# Designing a minibinder against nicotinate-nucleotide adenylyltransferase

The surface we are covering combines a stretch of β-strand with neighboring helices and loops, and it mixes aromatic, aliphatic and charged side chains. It belongs to nicotinate-nucleotide adenylyltransferase from Arenibacter, possibly a single domain of the protein. Every structure and binding outcome here comes from computation, and none from measurement.

Target: MKTYFLALIFLGANALTYSQDAITYAHFRAPRLTGPSMVNTTLKTNVNAKFIKVLRKDYMPMRAKTLQKLVANYDISKASVFMPKQNSTYKVVMKEGKDASTTVYSYQGIILKSEQTFKSIRLPYNLSSKVIKEHPGWAIDQVECRILYEVNENPLITYKVKLKQGKDTKKLELSI

Starting binder, 63 residues: MLRRISVELTFIDPGGRRRTLTAELEVWTDSREYSERAFMALVRQLLRVARGARDVDLRVRRA

Here is the predicted structure of the unmutated complex.
């Protein structure tokens, strides 16, 4: 069974792309998108393996690792016909719950820049212990992790921490 | 030329959890064919996330 979204997208793109923007919701329920979840056992060269490697940290939660793999495995070159223009780039924003990424790719599918946000996340132990020692009587209320990656740069990983003490709040920004 | 497509994918994963994944694609290109390929690659990647899922609902919007 083929999904309606492919047919609707193709027809819509051909019919509407030149003359005006079209707002069309293609909405369908696929009752049989079932089958064994295939683990891809074939090793493939990942053009964004460096992105994965520099972001692989023991303290990263599985939510972050899953989103980072999704972003890294986006591969435009696997379309049926690949005809890139050298100065073309594309930007993909992905969100699930309170997790988000914005990623800019080169025409070859190499990640040039990625900004990621993970809310309601646990501080790494060395940071949480430092906060507790330096802010006695304050409790960690909210933690947000932000990641800025640029190709050929060391990533910047920042934690925004909200502390509470009774009705009082304060905010910290910590880097590793 | 800027082309924008928004996709919302909602499904129940094999563990019974309801998930909603949204994605937006922006392509700066003069090639309609390139922009369509970028979009199809996005849809293909999102459908891999829903592999083995129930109640799959895909919503696509062009800007």
């Amino acid at each position: 069974m083929k999904t309606y979204f492919l047919a609707l997208i193709f027809l819509g793109a051909n019919a509407l792309t030149y003359s005006q923007d079209a707002i069309t919701y293609a909405h369908f329920r696929a009752p049989r998108l079932t089958g064994p979840s295939m683990v891809n056992t074939t090793l493939k060269t990942n053009v964004n393996a460096k992105f994965i490697k520099v972001l692989r940290k023991d303290y990263m939660p599985m939510r972050a690792k899953t989103l980072q793999k999704l972003v890294a495995n986006y591969d435009i070159s696997k379309a049926s016909v690949f005809m890139p223009k050298q100065n073309s780039t594309y930007k993909v924003v992905m969100k699930e719950g309170k997790d988000a990424s914005t990623t800019v790719y080169s025409y070859q599918g190499i990640i040039l820049k990625s900004e990621q946000t993970f809310k309601s996340i646990r501080l790494p132990y060395n940071l949480s212990s430092k906060v507790i020692k330096e802010h006695p009587g304050w409790a960690i209320d909210q933690v947000e992790c932000r990641i800025l990656y640029e190709v050929n740069e060391n990533p910047l990983i920042t934690y925004k921490v909200k502390l509470k003490q009774g009705k009082d709040t304060k905010k910290l920004e910590l880097s590793i | 030329m800027l082309r924008r497509i928004s996709v919302e994918l909602t499904f129940i994963d094999p563990g019974g959890r309801r998930r909603t994944l949204t994605a937006e694609l922006e392509v700066w290109t003069d090639s309609r064919e390139y922009s369509e390929r970028a979009f199809m690659a996005l849809v293909r990647q999102l459908l891999r996330v829903a592999r083995g899922a129930r109640d799959v609902d895909l919503r696509v919007r062009r800007a």

The model cannot place this starting binder with confidence. We compare each mutant with the best design so far, the incumbent.

## 1. L25Y

L25Y reduces predicted binding. This position lies on the binder's second strand, but neither version docks convincingly, so we have no contacts to explain the loss.

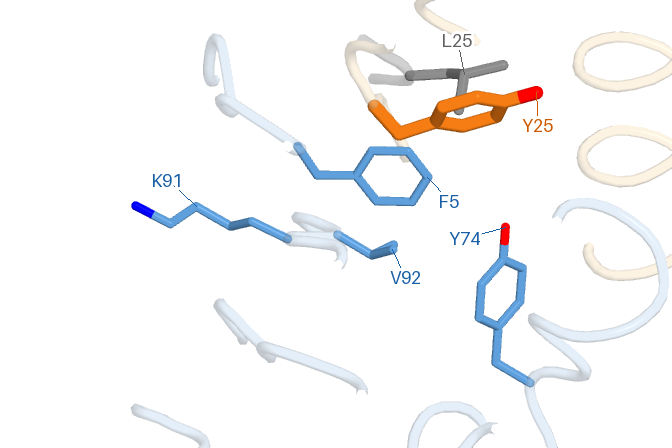
L25Y near target Tyr74, Lys91 and Val92, with the old side chain gray, the new one orange and target residues blue. The close-ups each come from a single predicted structure, whose polar contacts are dashed; the text goes by what most predictions agree on, which may be fewer bonds.

## 2. L21I

With L21I, predicted binding is improved, and the mutant becomes the incumbent. A credible pose appears, with Ile21 against target Glu96. Isoleucine's β-branched side chain favors strands, which may help steady the binder's second one.

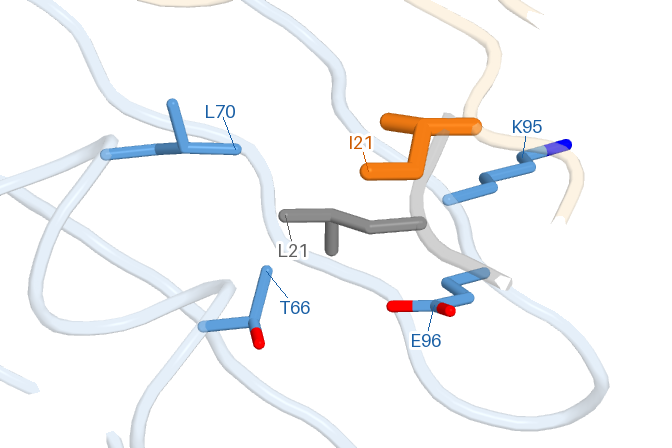
L21I with target Thr66, Leu70, Lys95 and Glu96.

## 3. R44Y and Q45R

Together, R44Y and Q45R are predicted to weaken binding. On the binder's helix, Arg44 has no lasting target contact, while Gln45 rests against target Leu70 and Asn73. The mutant has no reliable pose, and either replacement could be responsible.

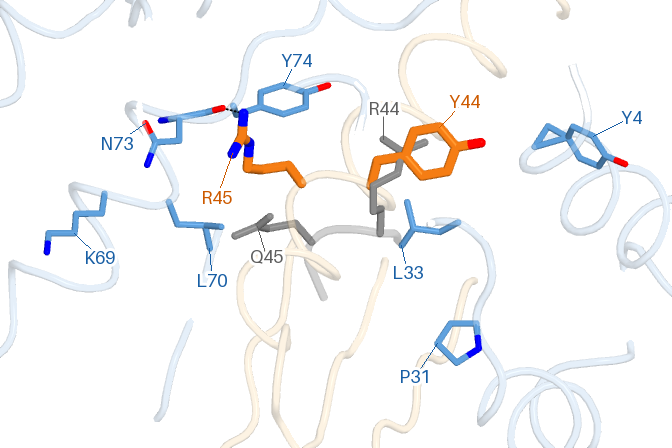
R44Y and Q45R near target Lys69, Leu70, Asn73 and Tyr74.

## 4. E26N

E26N leaves predicted binding essentially unchanged, so Glu26 stays. Asparagine keeps this strand position's backbone hydrogen bond to target Lys91 but loses the packing against it. The binder shifts, and its Val49 leaves target Leu70. The backbone bond may matter more than the side chain.

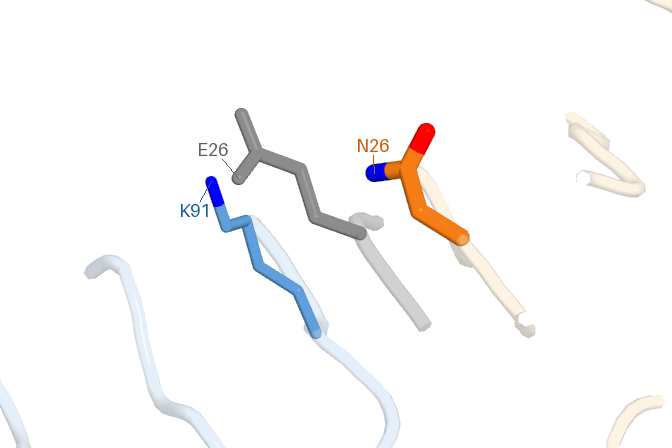
E26N beside target Lys91.

## 5. E33R

E33R gives a better predicted binder, and we keep it. Glu33, on the helix, has no consistent partner, whereas Arg33 lies against target Phe82 in an adjusted pose. That contact may help, as may simply removing the negative charge.

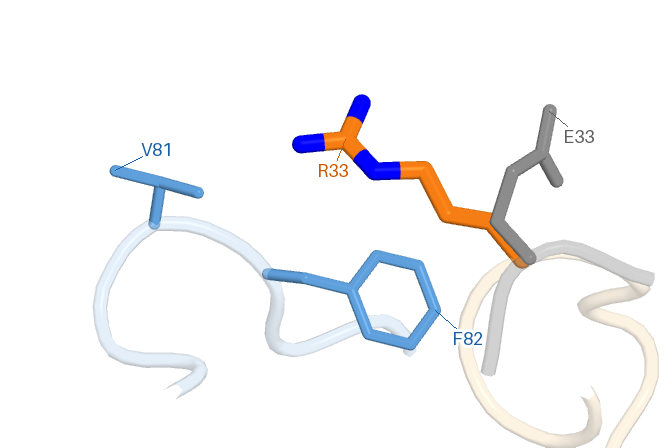
E33R with target Val81 and Phe82.

## 6. Q45G

The Q45G mutant is less likely to bind, by the model. Gln45 hydrogen-bonds to the backbone of target Asn73 and packs against Asn73 and Tyr74. Glycine loses all of this as the pose moves, and it may also loosen the helix.

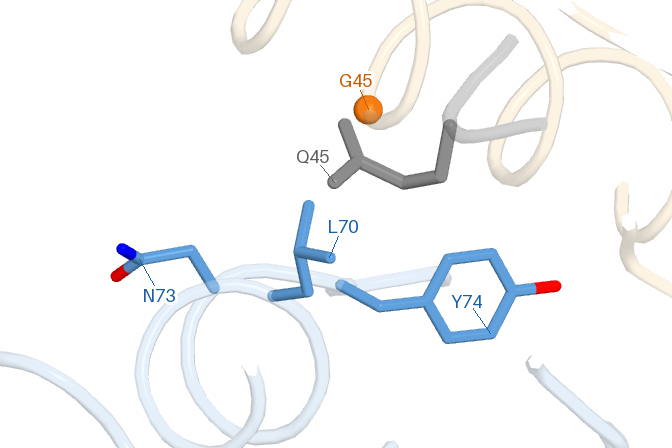
Q45G near target Leu70, Asn73 and Tyr74.

## 7. L25K and L42D

Predicted binding falls sharply with L25K and L42D. In the incumbent, Leu25 on the strand meets target Tyr90, and Leu42 on the helix meets target Tyr74. The mutant no longer docks reliably. Burying charges at hydrophobic contacts is probably costly, though we cannot separate the two effects.

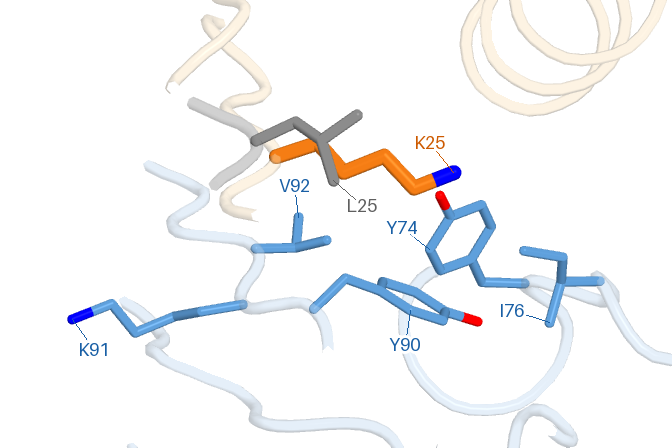
L25K near target Tyr74, Tyr90 and Val92, with the mutant overlaid on the incumbent's pose.

## 8. E26R

E26R is predicted to weaken binding greatly. In the current incumbent, Glu26 adds a salt bridge to its backbone bond and packing with target Lys91. With arginine, the model finds no dependable pose. Since neutral asparagine is tolerated earlier, repulsion between positive charges is the likely cause.

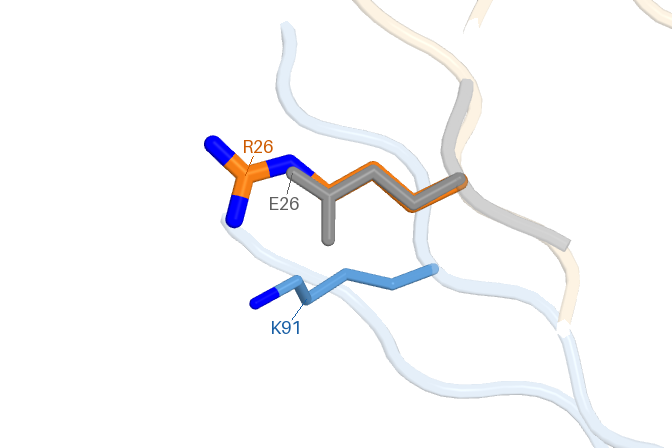
E26R beside target Lys91, with the mutant overlaid on the incumbent's pose.

## 9. R33L and V60T

With R33L and V60T, predicted binding holds about level, and the incumbent stays. The pose shifts and Leu33 gives up the contact with target Phe82. Position 60, on the third strand, has no stable contact either way. Unless the replacements offset each other, the earlier gain at 33 may owe more to losing glutamate than to touching Phe82.

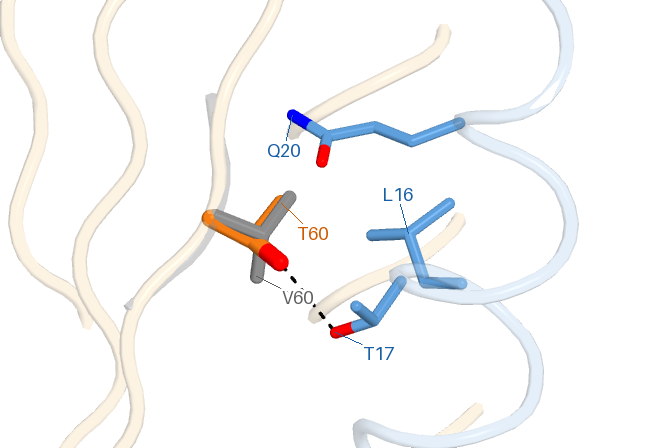
V60T near target Leu16, Thr17 and Gln20, with the incumbent overlaid on the mutant's pose.

## 10. Q45P and R62E

Q45P with R62E makes a poorer predicted binder. Pro45 still touches target Asn73 but loses the hydrogen bond and the contact with Tyr74, while binder Ile21 reaches target Leu70 in the shifted pose. Third-strand position 62 engages nothing consistently. Proline disrupts helices, making it the likelier culprit, though the pairing leaves this open.

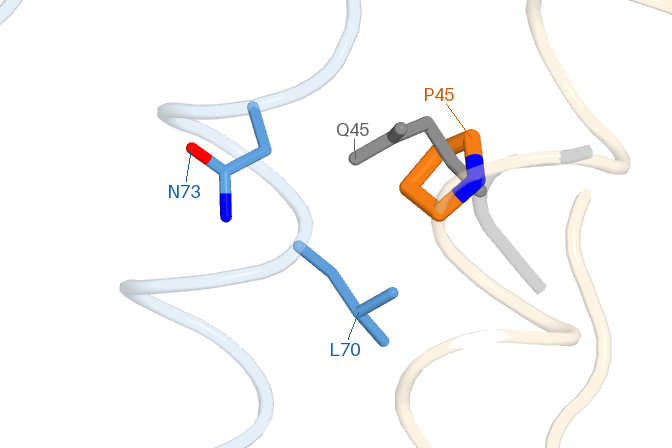
Q45P near target Leu70 and Asn73, with the incumbent overlaid on the mutant's pose.

## 11. E26L

Predicted binding is about the same with E26L, so we retain glutamate. Despite some movement, leucine preserves both the backbone bond and the packing with target Lys91. The salt bridge therefore seems dispensable: what this position apparently needs is to avoid a positive charge.

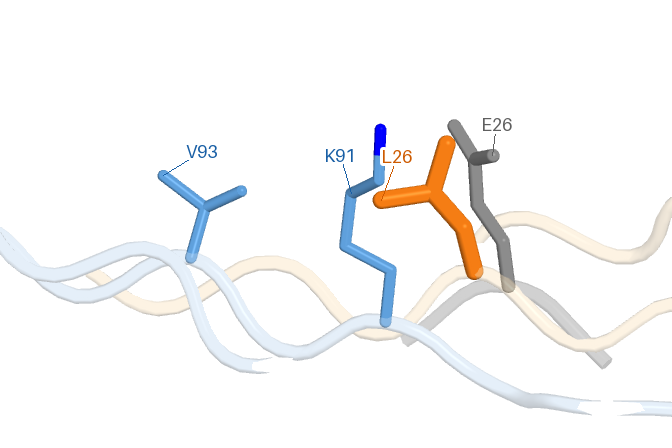
E26L with target Lys91 and Val93.

## 12. L25F

L25F leaves the design much less likely to bind, by the model. Leu25 packs against target Tyr90, while the phenylalanine mutant cannot be placed reliably. Both side chains are hydrophobic, so the trouble is probably size or shape.

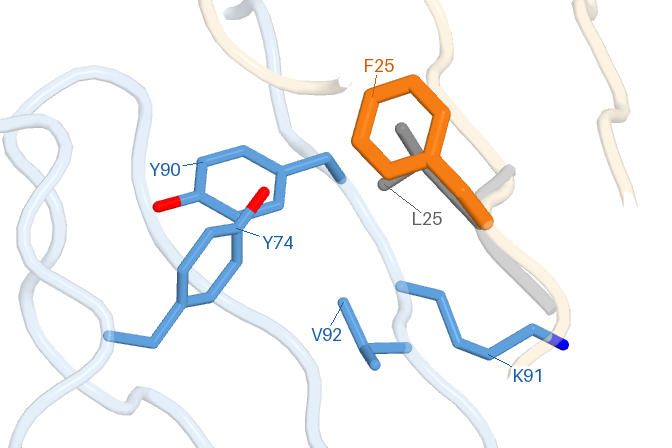
L25F near target Tyr74, Tyr90 and Val92, with the mutant overlaid on the incumbent's pose.

## 13. L25W

L25W greatly reduces predicted binding. Leucine's contact with target Tyr90 again gives way to an uncertain pose. All three aromatic replacements here lose ground, suggesting a space that fits leucine but not a rigid ring.

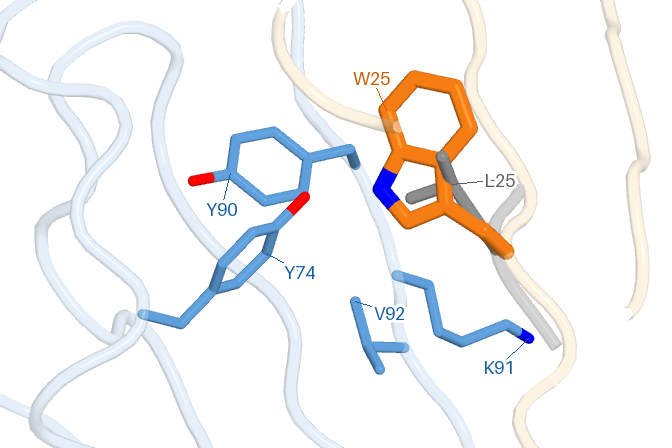
L25W near target Tyr74, Tyr90 and Val92, with the mutant overlaid on the incumbent's pose.

## 14. T20S and T22Y

T20S and T22Y are predicted to strengthen binding substantially, and both go forward. The pose adjusts along the second strand. Thr20 only grazes target Lys95, Glu96 and Gly97, and Ser20 grazes the first two. Tyr22 keeps threonine's backbone bond to Lys95 and now packs against that residue too. A ring along lysine's hydrocarbon stem is a plausible benefit, but neither replacement is tested alone.

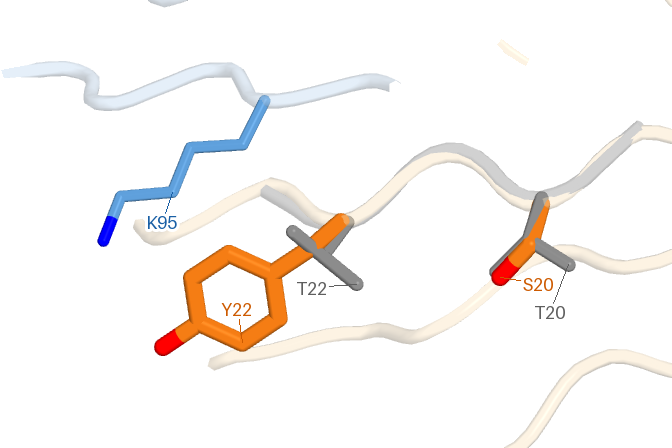
T20S and T22Y near target Lys95, with the previous incumbent overlaid on the mutant's pose.

## 15. V49E

V49E improves predicted binding and gives us a new incumbent. This helix position packs against target Leu70 both before and after, so the local contact does not explain the gain. New backbone hydrogen bonds elsewhere may contribute: binder Gly52 and Ala53 pair with target Leu33, and binder Asp55 with target Pro31.

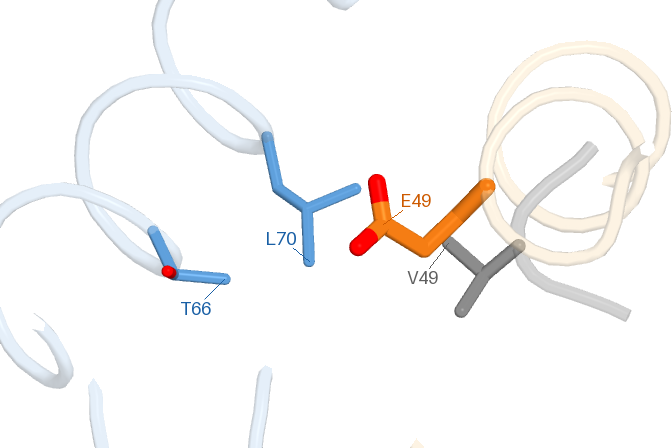
V49E with target Thr66 and Leu70.

## 16. Q45L and L58R

The mutant carrying Q45L and L58R is more likely to bind, by the model, and takes over. Gln45 by now touches only target Asn73, whereas Leu45 reaches Leu70, Asn73 and Tyr74. As the pose shifts, binder Leu42 also gains target Val92.

On the third strand, Arg58 abandons leucine's packing with target Leu11 and Phe28 and its backbone bond to Phe28. The bonds to target Leu33 disappear, as does a like-charge approach between binder Arg54 and target Arg32. Fuller hydrophobic packing may outweigh the lost contacts, but neither replacement can take sole credit.

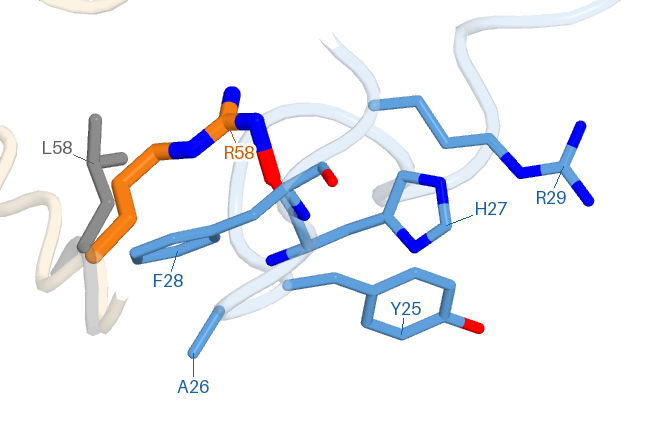
L58R near target His27, Phe28 and Arg29, with the previous incumbent overlaid on the mutant's pose.

## 17. M40E

M40E is predicted to weaken binding, so methionine stays. Met40, on the helix, has no persistent target contact, and Glu40 only brushes target Leu16. The binder moves, with its Tyr34 gaining target Ile76 and its Leu42 losing Val92. The cost may thus be indirect, through how the helix sits.

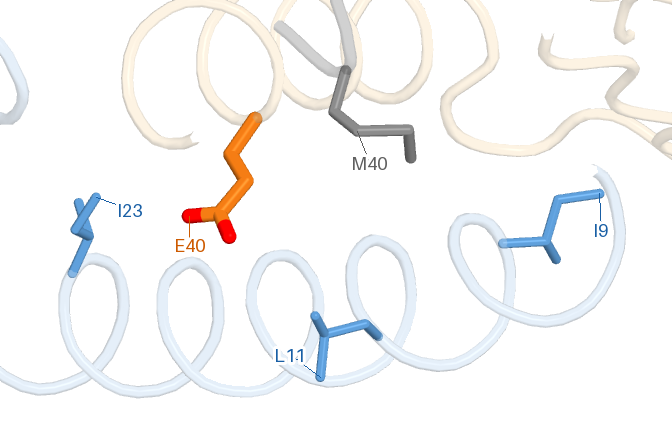
M40E near target Ile9, Leu11 and Ile23.

## What the target wants

The best design is mutant 16, carrying T20S, L21I, T22Y, E33R, Q45L, V49E and L58R. It is a far better predicted binder than the start, with a confidently modelled interface.

Final binder: MLRRISVELTFIDPGGRRRSIYAELEVWTDSRRYSERAFMALVRLLLREARGARDVDRRVRRA

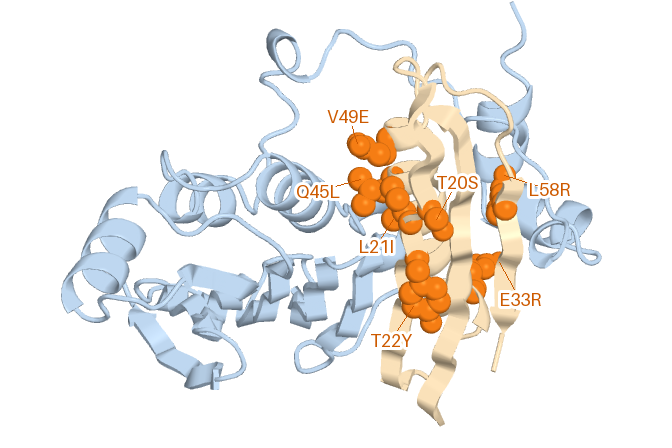
The final complex, with the target pale blue, the binder pale orange and side chains that differ from the start as orange spheres.

The predictions favor a binder strand paired with the target's, through backbone bonds from Tyr22, Glu24 and Glu26 to target Lys95, Val93 and Lys91, respectively. Alongside, binder Arg19 forms a salt bridge with target Glu96, β-branched Ile21 packs against that same residue, and Tyr22 lays its ring against Lys95. Binder Leu25 and Val27 supply aliphatic contacts to target Tyr90.

On the binder's helix, the model favors long or aromatic side chains, Arg33, Tyr34 and Arg37, around target Phe82. Small Ala38 and Ala41 and hydrophobic Leu42 and Leu45 gather around target Tyr74, while Leu45 and Glu49 cover target Leu70.

The predictions argue against aromatic rings at binder position 25, a positive charge at 26, glutamate at 33 or 40, and glycine at 45. With less certainty, because they come from paired replacements, they also disfavor charges at 25 and 42, and proline or arginine at 45.